Editing a minibinder against an Abyssibacter phosphatase

The target was a phosphatase from Abyssibacter, possibly a single domain of a larger protein. Its binding site consisted of a short helix and the neighboring proline-rich tail at the C terminus.

Target sequence: MSEALAAIRQYRRLGEHLHSAGQPTAAQLDQLGEAGIGLVINLALTDSDHAVPDEAQRLQAQGIVYSHQPIDFDAPSRAHLDRLGQTLSAHAQTSTLVHCAYNMRVSAMLFMHRVRHLHIAPAVALPDLLALWTPTGPWRALIDEVLVEQGHSPLPPNG

Starting binder, 90 residues: NELFEEFGLSPKEQKYFLKLAKRAEKRGVSRDTVYLLARYFLSQSKDNEEYKTIADLLKGFKDWMEDMLGFDLDDDDDDDDDFDFDSFLN

The two are predicted to dock like this:
């Protein structure tokens, strides 16, 4: 674990090979290979806050696989979760950074991935999500759908 | 304890919560995780009319947390204690 990774905005480590964060700066992107990252998945839109236009080129120059899977914040879907899961499964032994602008999309998607695909108990996965935000709107709806599908109660209803 | 003061738990309600946390800890769930989940549940549910009292909230929290964990804390009885969550807050 390098100090370089921990300096990225909203960084959280979720497992031996799984790192989440908000948007790295250009300088931080240039350090990812030396920090041991072999895959970067970006869920932010191209025009999101703090976007680095040449992110793909900076990562590819270091031999890092780059996958841009943009998610409109207002329209998360099961298809987004499925695509993210397929990429993570194909690279399960590769140290991976999943990022967006502020780790809101990523933390919600990785919560669902950890519960649905990695079979981590929701109570164990939930602190990593709640440290960053309490999902609302379509994110809350998708999370509740995944929880119920996996045989769990939804998150507590708003009072 | 800030959780107990924030939500106004009686001494009996505090004992209920501490027993719940102790049993969760024996099953590998840190006390920090239990407190975080309780704070979240209580804050989200405090205005829910289904829960008329703090005791109701705590019983709801136990049920919700057990479901989120995937196991019942009543049944993990390595503890010599005959503690009955179902009746303790009546």
């Amino acid at each position: 674990m390098s100090e370089a990774l921990a300096a990225i905005r909203q960084y959280r480590r979720l497992g031996e090979h799984l790192h989440s964060a908000g948007q790295p700066t250009a300088a931080q992107l240039d350090q990812l290979g030396e920090a041991g990252i072999g895959l970067v998945i970006n869920l932010a839109l191209t025009d999101s806050d703090h976007a680095v236009p040449d992110e793909a080129q900076r990562l590819q120059a270091q031999g890092i696989v780059y996958s841009h899977q943009p998610i409109d914040f207002d329209a998360p879907s099961r298809a987004h979760l499925d695509r993210l899961g397929q990429t993570l499964s194909a690279h399960a032994q590769t140290s991976t950074l999943v990022h967006c602008a502020y780790n809101m999309r990523v933390s919600a998607m990785l919560f669902m991935h950890r519960v649905r695909h990695l079979h981590i108990a929701p109570a164990v996965a939930l602190p990593d999500l709640l440290a960053l935000w309490t999902p609302t709107g379509p994110w809350r709806a998708l999370i509740d759908e995944v929880l119920v599908e996996q045989g769990h109660s939804p998150l507590p209803p708003n009072g | 304890n800030e959780l107990f003061e924030e939500f106004g738990l009686s001494p009996k309600e505090q004992k209920y919560f501490l027993k719940l946390a102790k049993r969760a800890e024996k099953r590998g769930v840190s006390r920090d995780t239990v407190y975080l989940l309780a704070r979240y549940f209580l804050s989200q549910s405090k205005d829910n009319e289904e829960y008329k009292t703090i005791a109701d909230l705590l019983k709801g929290f136990k049920d919700w947390m057990e479901d989120m964990l995937g196991f019942d804390l009543d049944d993990d009885d390595d503890d010599d204690d005959d503690f009955d969550f179902d009746s303790f807050l009546n």

Every structure and outcome here came from computational prediction, and none from a laboratory measurement.

The starting binder met the site mainly with its third and fourth helices. Its Leu36, Leu37, Met68 and Leu69 lay against the target's helix, Phe41, Gln44 and Asp67 faced the tail, and Tyr40 and Trp64 spanned both. Each trial edited the running best, initially this design, and was compared with it.

Trial 1. There was reason to expect that Y40M/F41M/N48Y/M68S made binding much weaker. The binder's Tyr40 had rested on target Leu130 and Pro156, Phe41 on Pro156, and Met68 on Pro122, Ala123 and Ser153, while Asn48 only grazed the tail. No reliable pose emerged afterward. Losing two rings and a long nonpolar side chain plausibly stripped the interface, but no single edit could be blamed.

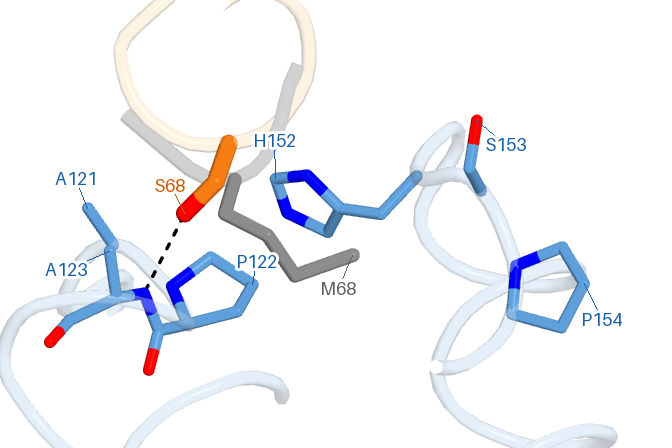
M68S beside target Pro122, Ala123 and Ser153, with the old side chain gray, the new one orange and target residues blue. Dashes in these pictures mark polar contacts in a single prediction; the text goes by what most predictions agree on, which may be fewer bonds.

Trial 2. In the event of L36A, predicted affinity decreased. Leu36, on the binder's third helix, had covered target Pro127 and Leu130, whereas alanine only brushed Pro127. A methyl group was probably too short to bury this nonpolar patch.

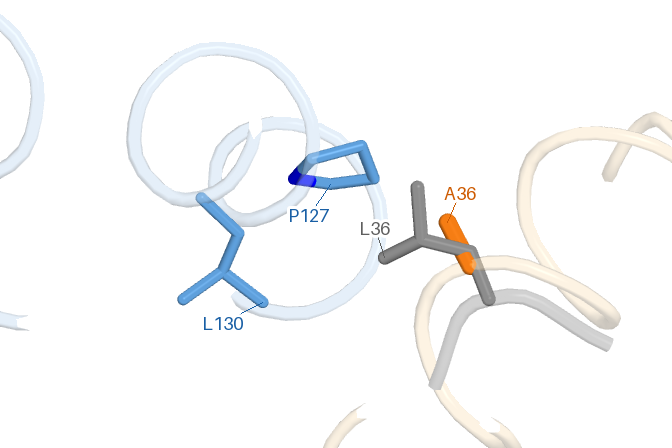
L36A beside target Pro127 and Leu130.

Trial 3. With L36W/L37V/Q44I/D67L, modelled affinity fell sharply. The binder's two leucines had covered the target helix from Ala123 to Leu130, Gln44 had touched Pro156, and Asp67 had hydrogen-bonded to His152 and Ser153. The variant could not be placed with confidence. Crowding by tryptophan or the loss of a polar side chain at 67 might have contributed, though the effects were inseparable.

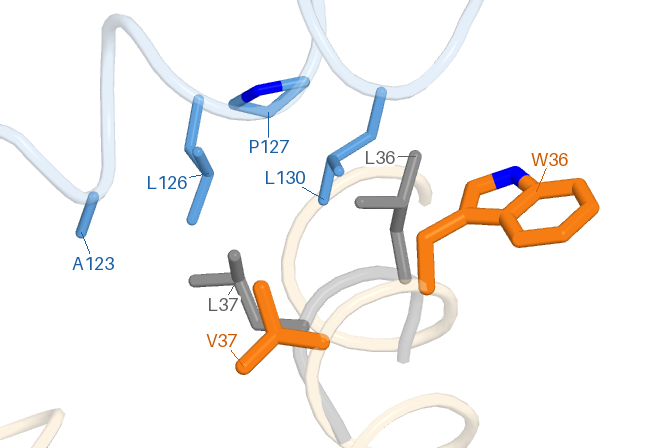
L36W/L37V laid onto the earlier design's pose, near target Ala123, Leu126, Pro127 and Leu130.

Trial 4. F41Y was expected to make binding neither stronger nor weaker. Both rings lay against target Pro156, and the added hydroxyl found no new partner there. Aromatic faces pair well with proline, which may explain why either served. Phe41 stayed.

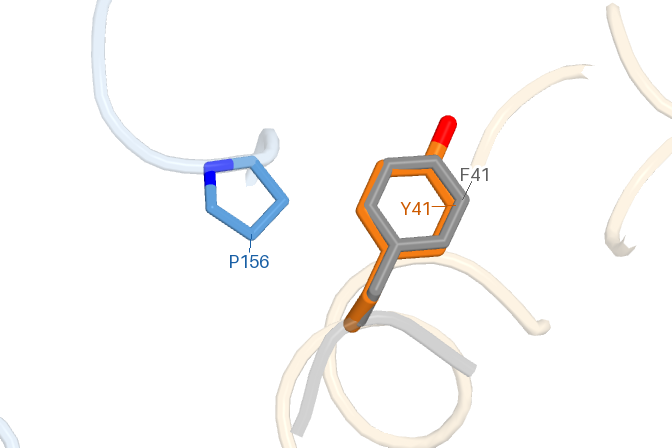
F41Y beside target Pro156.

Trial 5. After M65L, computed affinity increased, and the variant became the running best. Neither side chain at this position in the binder's fourth helix kept steady contact with the target, so contacts did not explain the gain. Leucine might have steadied the helix that carried Trp64 and Met68.

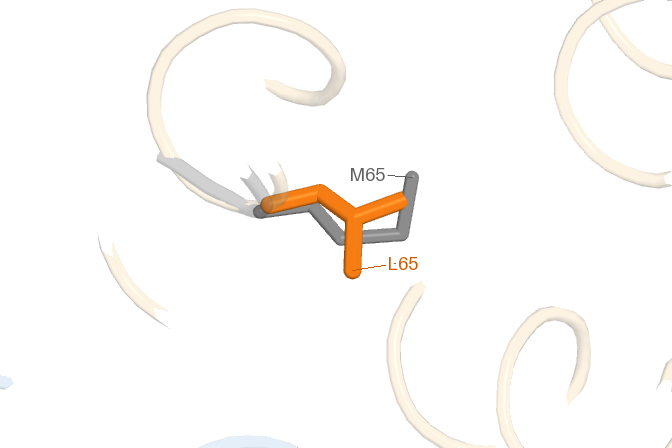
M65L, with no target residue close enough to be drawn.

Trial 6. With N48H, predicted affinity rose, and this edit was also carried forward. Asn48, in the loop after the binder's third helix, had scarcely reached target Pro157. Histidine lay against Pro157, Asn158 and Gly159, and the binder's Ser45 gained a hydrogen bond to the Pro157 backbone. A flat, polar ring seemed well suited to the exposed end of the tail.

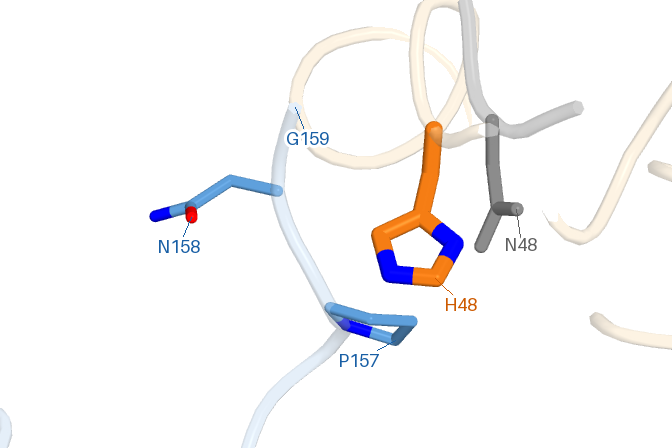
N48H beside target Pro157, Asn158 and Gly159.

Trial 7. There was reason to expect that Y40K made binding far weaker. The binder's Tyr40 had bridged target Leu130 and Pro156, and with lysine the model found no convincing pose. A flexible, charged side chain was probably a poor substitute for a ring between two nonpolar residues.

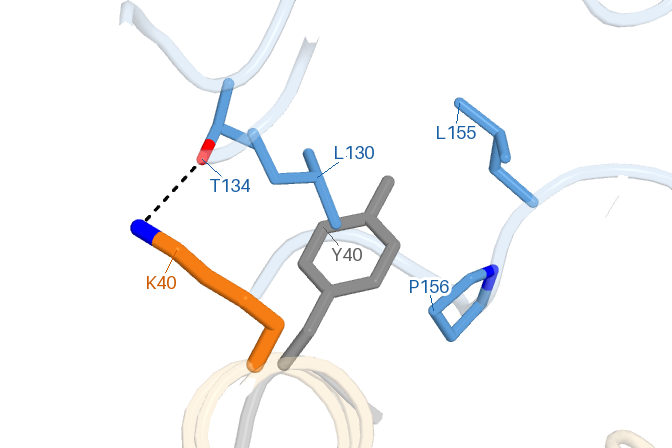
Y40K near target Leu130, Thr134, Leu155 and Pro156.

Trial 8. In the event of L69F, modelled affinity decreased greatly. Leu69, on the binder's fourth helix, had rested on target Ala123. Phenylalanine reached Val124 as well, but the binder's Met68 lost its packing against Ser153. The bulkier ring may have shifted the helix, costing more than the extra contact offered.

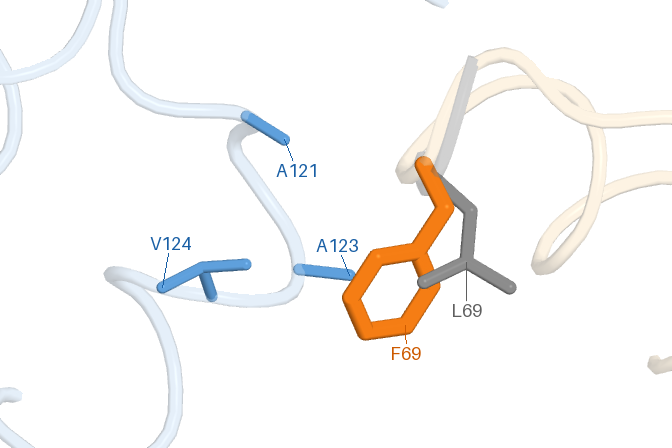
L69F near target Ala121, Ala123 and Val124.

Trial 9. With H48Y, computed affinity stayed about where it was. Tyrosine kept histidine's contacts with target Pro157 and Asn158 but not Gly159. The binder's Asp67 also lost its packing on His152 and a hydrogen bond to the Ser153 backbone, at no evident cost. Either ring appeared adequate, and His48 remained.

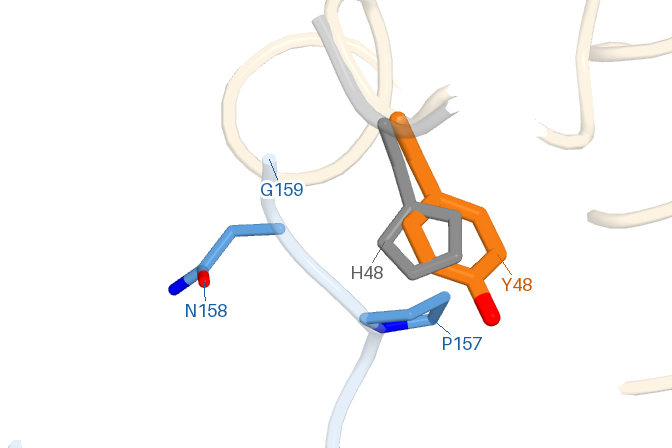
H48Y beside target Pro157, Asn158 and Gly159.

Trial 10. Y40L was expected to make binding weaker. Leucine still touched target Leu130 and Pro156, and the binder's Gln44 even gained hydrogen bonds to Arg140 and the Gly159 backbone. The contacts alone therefore did not explain the decline. Perhaps a branched side chain filled the space less well than a broad ring.

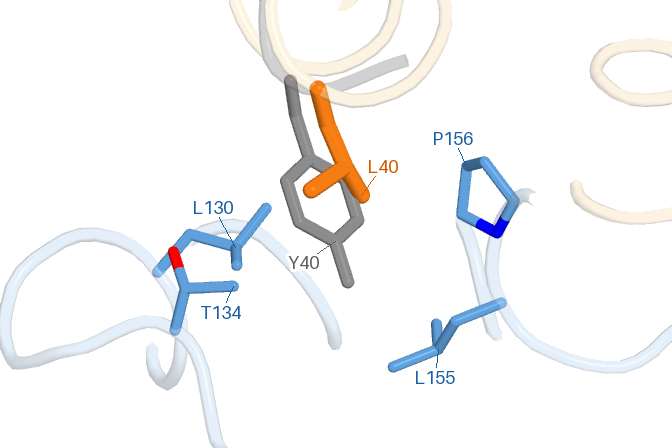
Y40L near target Leu130, Thr134, Leu155 and Pro156.

Trial 11. After Y51P, predicted affinity decreased. The binder's loop residue Tyr51 had leaned on target Pro157, while proline made no lasting contact. Ser45 also lost its hydrogen bond to Pro157, and His48 came away from Asn158. Removing the ring, or constraining the backbone, probably disturbed the loop's hold on the tail.

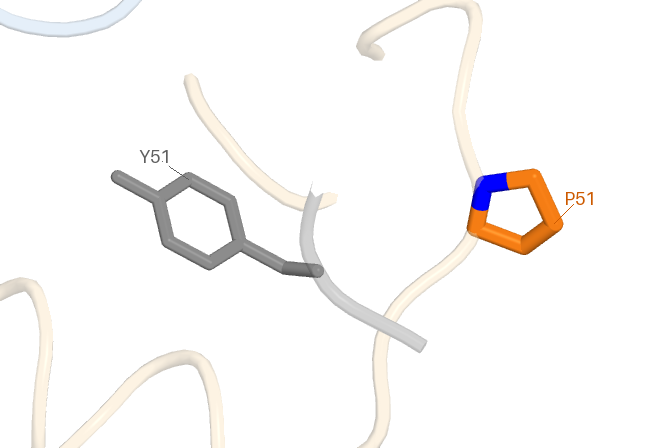
Y51P, with the old binder laid onto the new pose and no target residue close enough to be drawn.

Trial 12. With F41T, modelled affinity fell steeply. The binder's Phe41 had packed against target Pro156, and the threonine variant had no dependable pose. Since tyrosine had been tolerated here, the likely problem was a small, polar side chain that could not cover the proline.

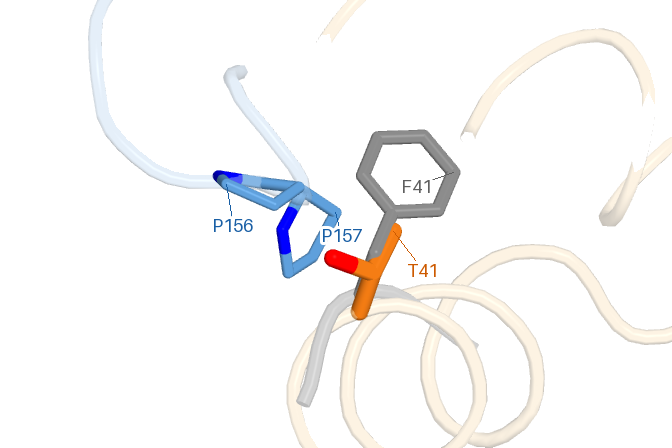
F41T near target Pro156 and Pro157.

Trial 13. There was reason to expect that N1S/E49P/D67S/L69M made binding stronger, and all four edits entered the running best. Binder positions 1 and 49 had no steady target contact before or after. Ser67 kept the hydrogen bonds to target His152 and Ser153 but gave up aspartate's packing against them. Met69 only skimmed Ala121 and Ala123, whereas leucine had packed on Ala123. These lighter contacts did not account for the gain, and no edit could be credited alone.

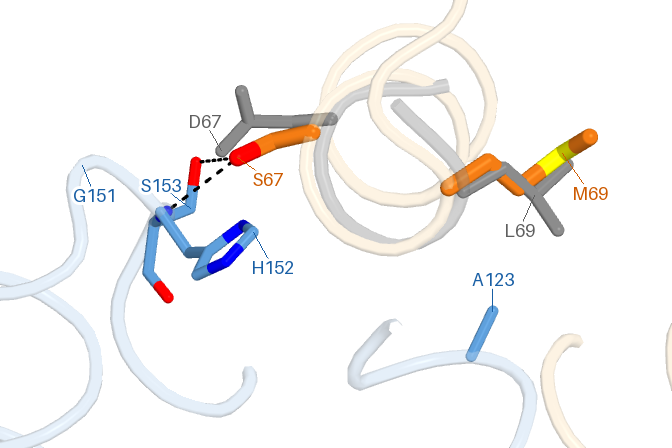
D67S/L69M near target Ala123, Gly151, His152 and Ser153.

Trial 14. In the event of F41A/Q44M/S45R/S67L, computed affinity dropped a long way, and no trustworthy pose remained. The binder's Phe41 and Gln44 had flanked target Pro156, Ser45 had hydrogen-bonded to Pro157, and Ser67 to His152 and Ser153. Losing the ring at 41 was a plausible cause given trial 12, but both serine hydroxyls had disappeared too.

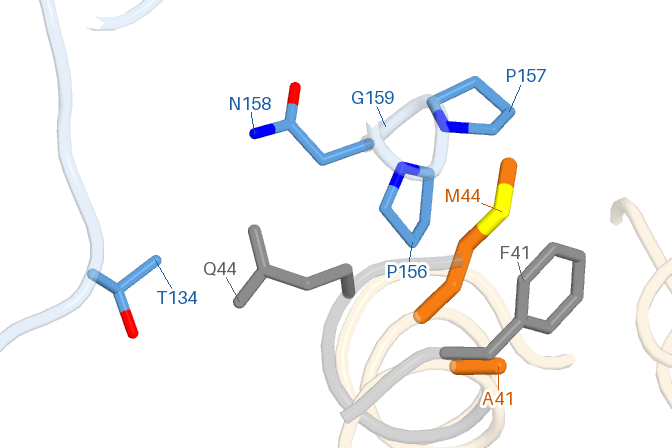
F41A/Q44M laid onto the earlier design's pose, near target Thr134, Pro156, Pro157 and Gly159.

Trial 15. With Y40F, predicted affinity stayed roughly level. Phenylalanine preserved the binder's contacts with target Leu130 and Pro156 and added Thr134. Together with the lysine and leucine results, this suggested that the ring mattered more than the hydroxyl. Tyr40 was retained.

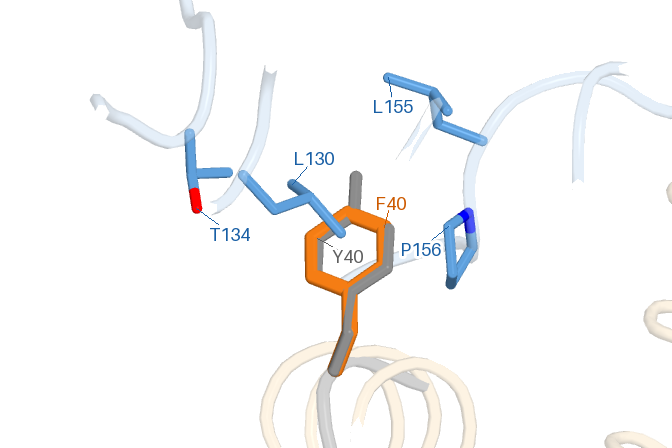
Y40F near target Leu130, Thr134, Leu155 and Pro156.

Trial 16. L36F/L37D/Y40H/M68P was expected to make binding much weaker. All four binder positions had packed against the target helix, and the model could no longer settle on a pose. Aspartate put a charge where Leu37 had met target Ala123 and Leu126, and proline could have distorted the fourth helix. Either was a plausible cause, but neither was tested alone.

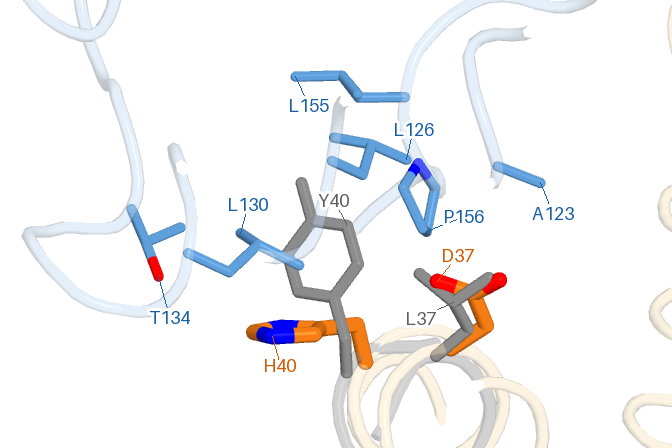
L37D/Y40H laid onto the earlier design's pose, near target Ala123, Leu126, Leu130 and Pro156.

Trial 17. After Y51F, modelled affinity stayed put. In the running best, Tyr51 now only grazed target Pro157, and phenylalanine sat more fully against it. Both rings apparently supported the loop in a way proline had not. Tyr51 stayed.

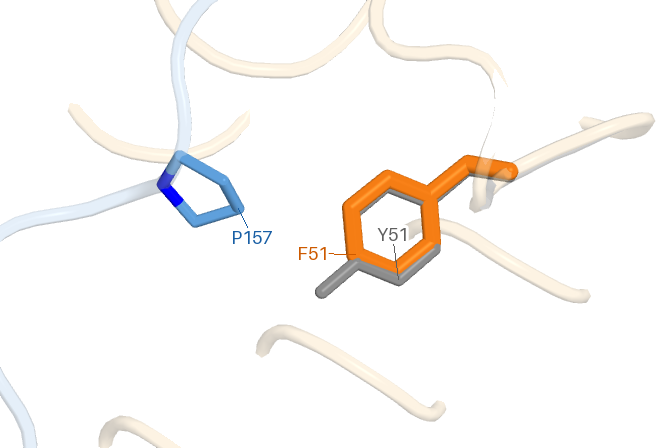
Y51F beside target Pro157.

Trial 18. With D47E, computed affinity was essentially unchanged. Both acidic side chains in the binder's loop barely reached target Gly159, so the extra length seemed to offer little at this edge. The edit was not kept.

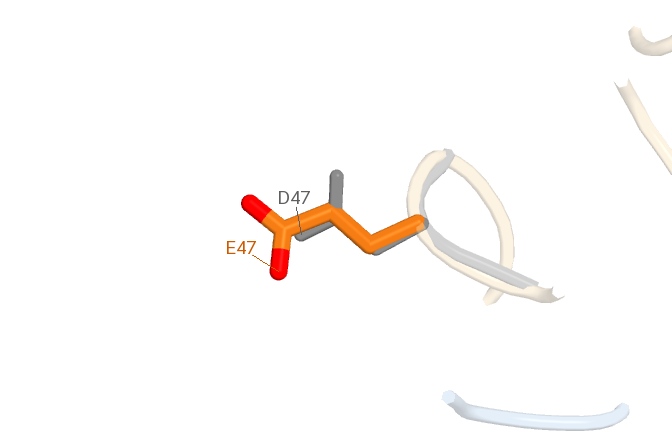
D47E, with no target residue close enough to be drawn.

The best design overall came from trial 13 and carried N1S/N48H/E49P/M65L/D67S/L69M. Its interface was modelled with confidence, and it was predicted to bind far better than the start.

Final binder: SELFEEFGLSPKEQKYFLKLAKRAEKRGVSRDTVYLLARYFLSQSKDHPEYKTIADLLKGFKDWLESMMGFDLDDDDDDDDDFDFDSFLN

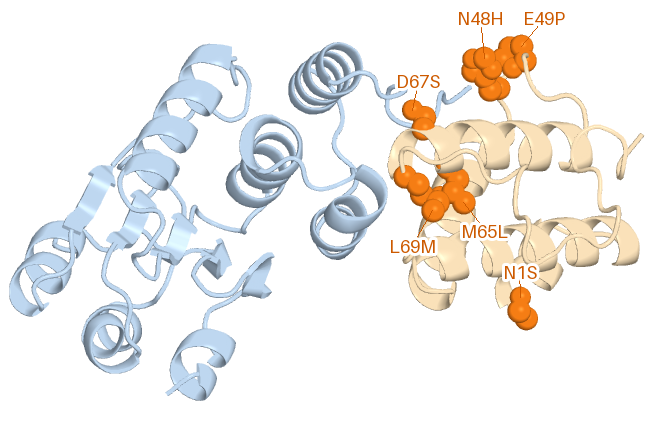
The whole final complex, with the target pale blue, the binder pale orange and side chains that differ from the start as orange spheres.

Against this target, the predictions favored nonpolar cover for the helix and rings along the proline-rich tail. Binder position 36 needed more reach than alanine, with leucine covering target Pro127 and Leu130. Positions 40 and 41 preferred tyrosine or phenylalanine against Pro156. Leu37, Trp64 and Met68 completed the nonpolar surface over Pro122, Ala123 and Leu126, although none was edited alone.

Toward the edges, the predictions favored histidine or tyrosine at binder position 48 and an aromatic ring at 51, both near target Pro157. The best design used small polar side chains at 45 and 67 to hydrogen-bond with the tail, and benefited from leucine at 65, away from direct contact. The choices to avoid were lysine or leucine at 40, a small side chain at 36 or 41, proline at 51 and phenylalanine at 69.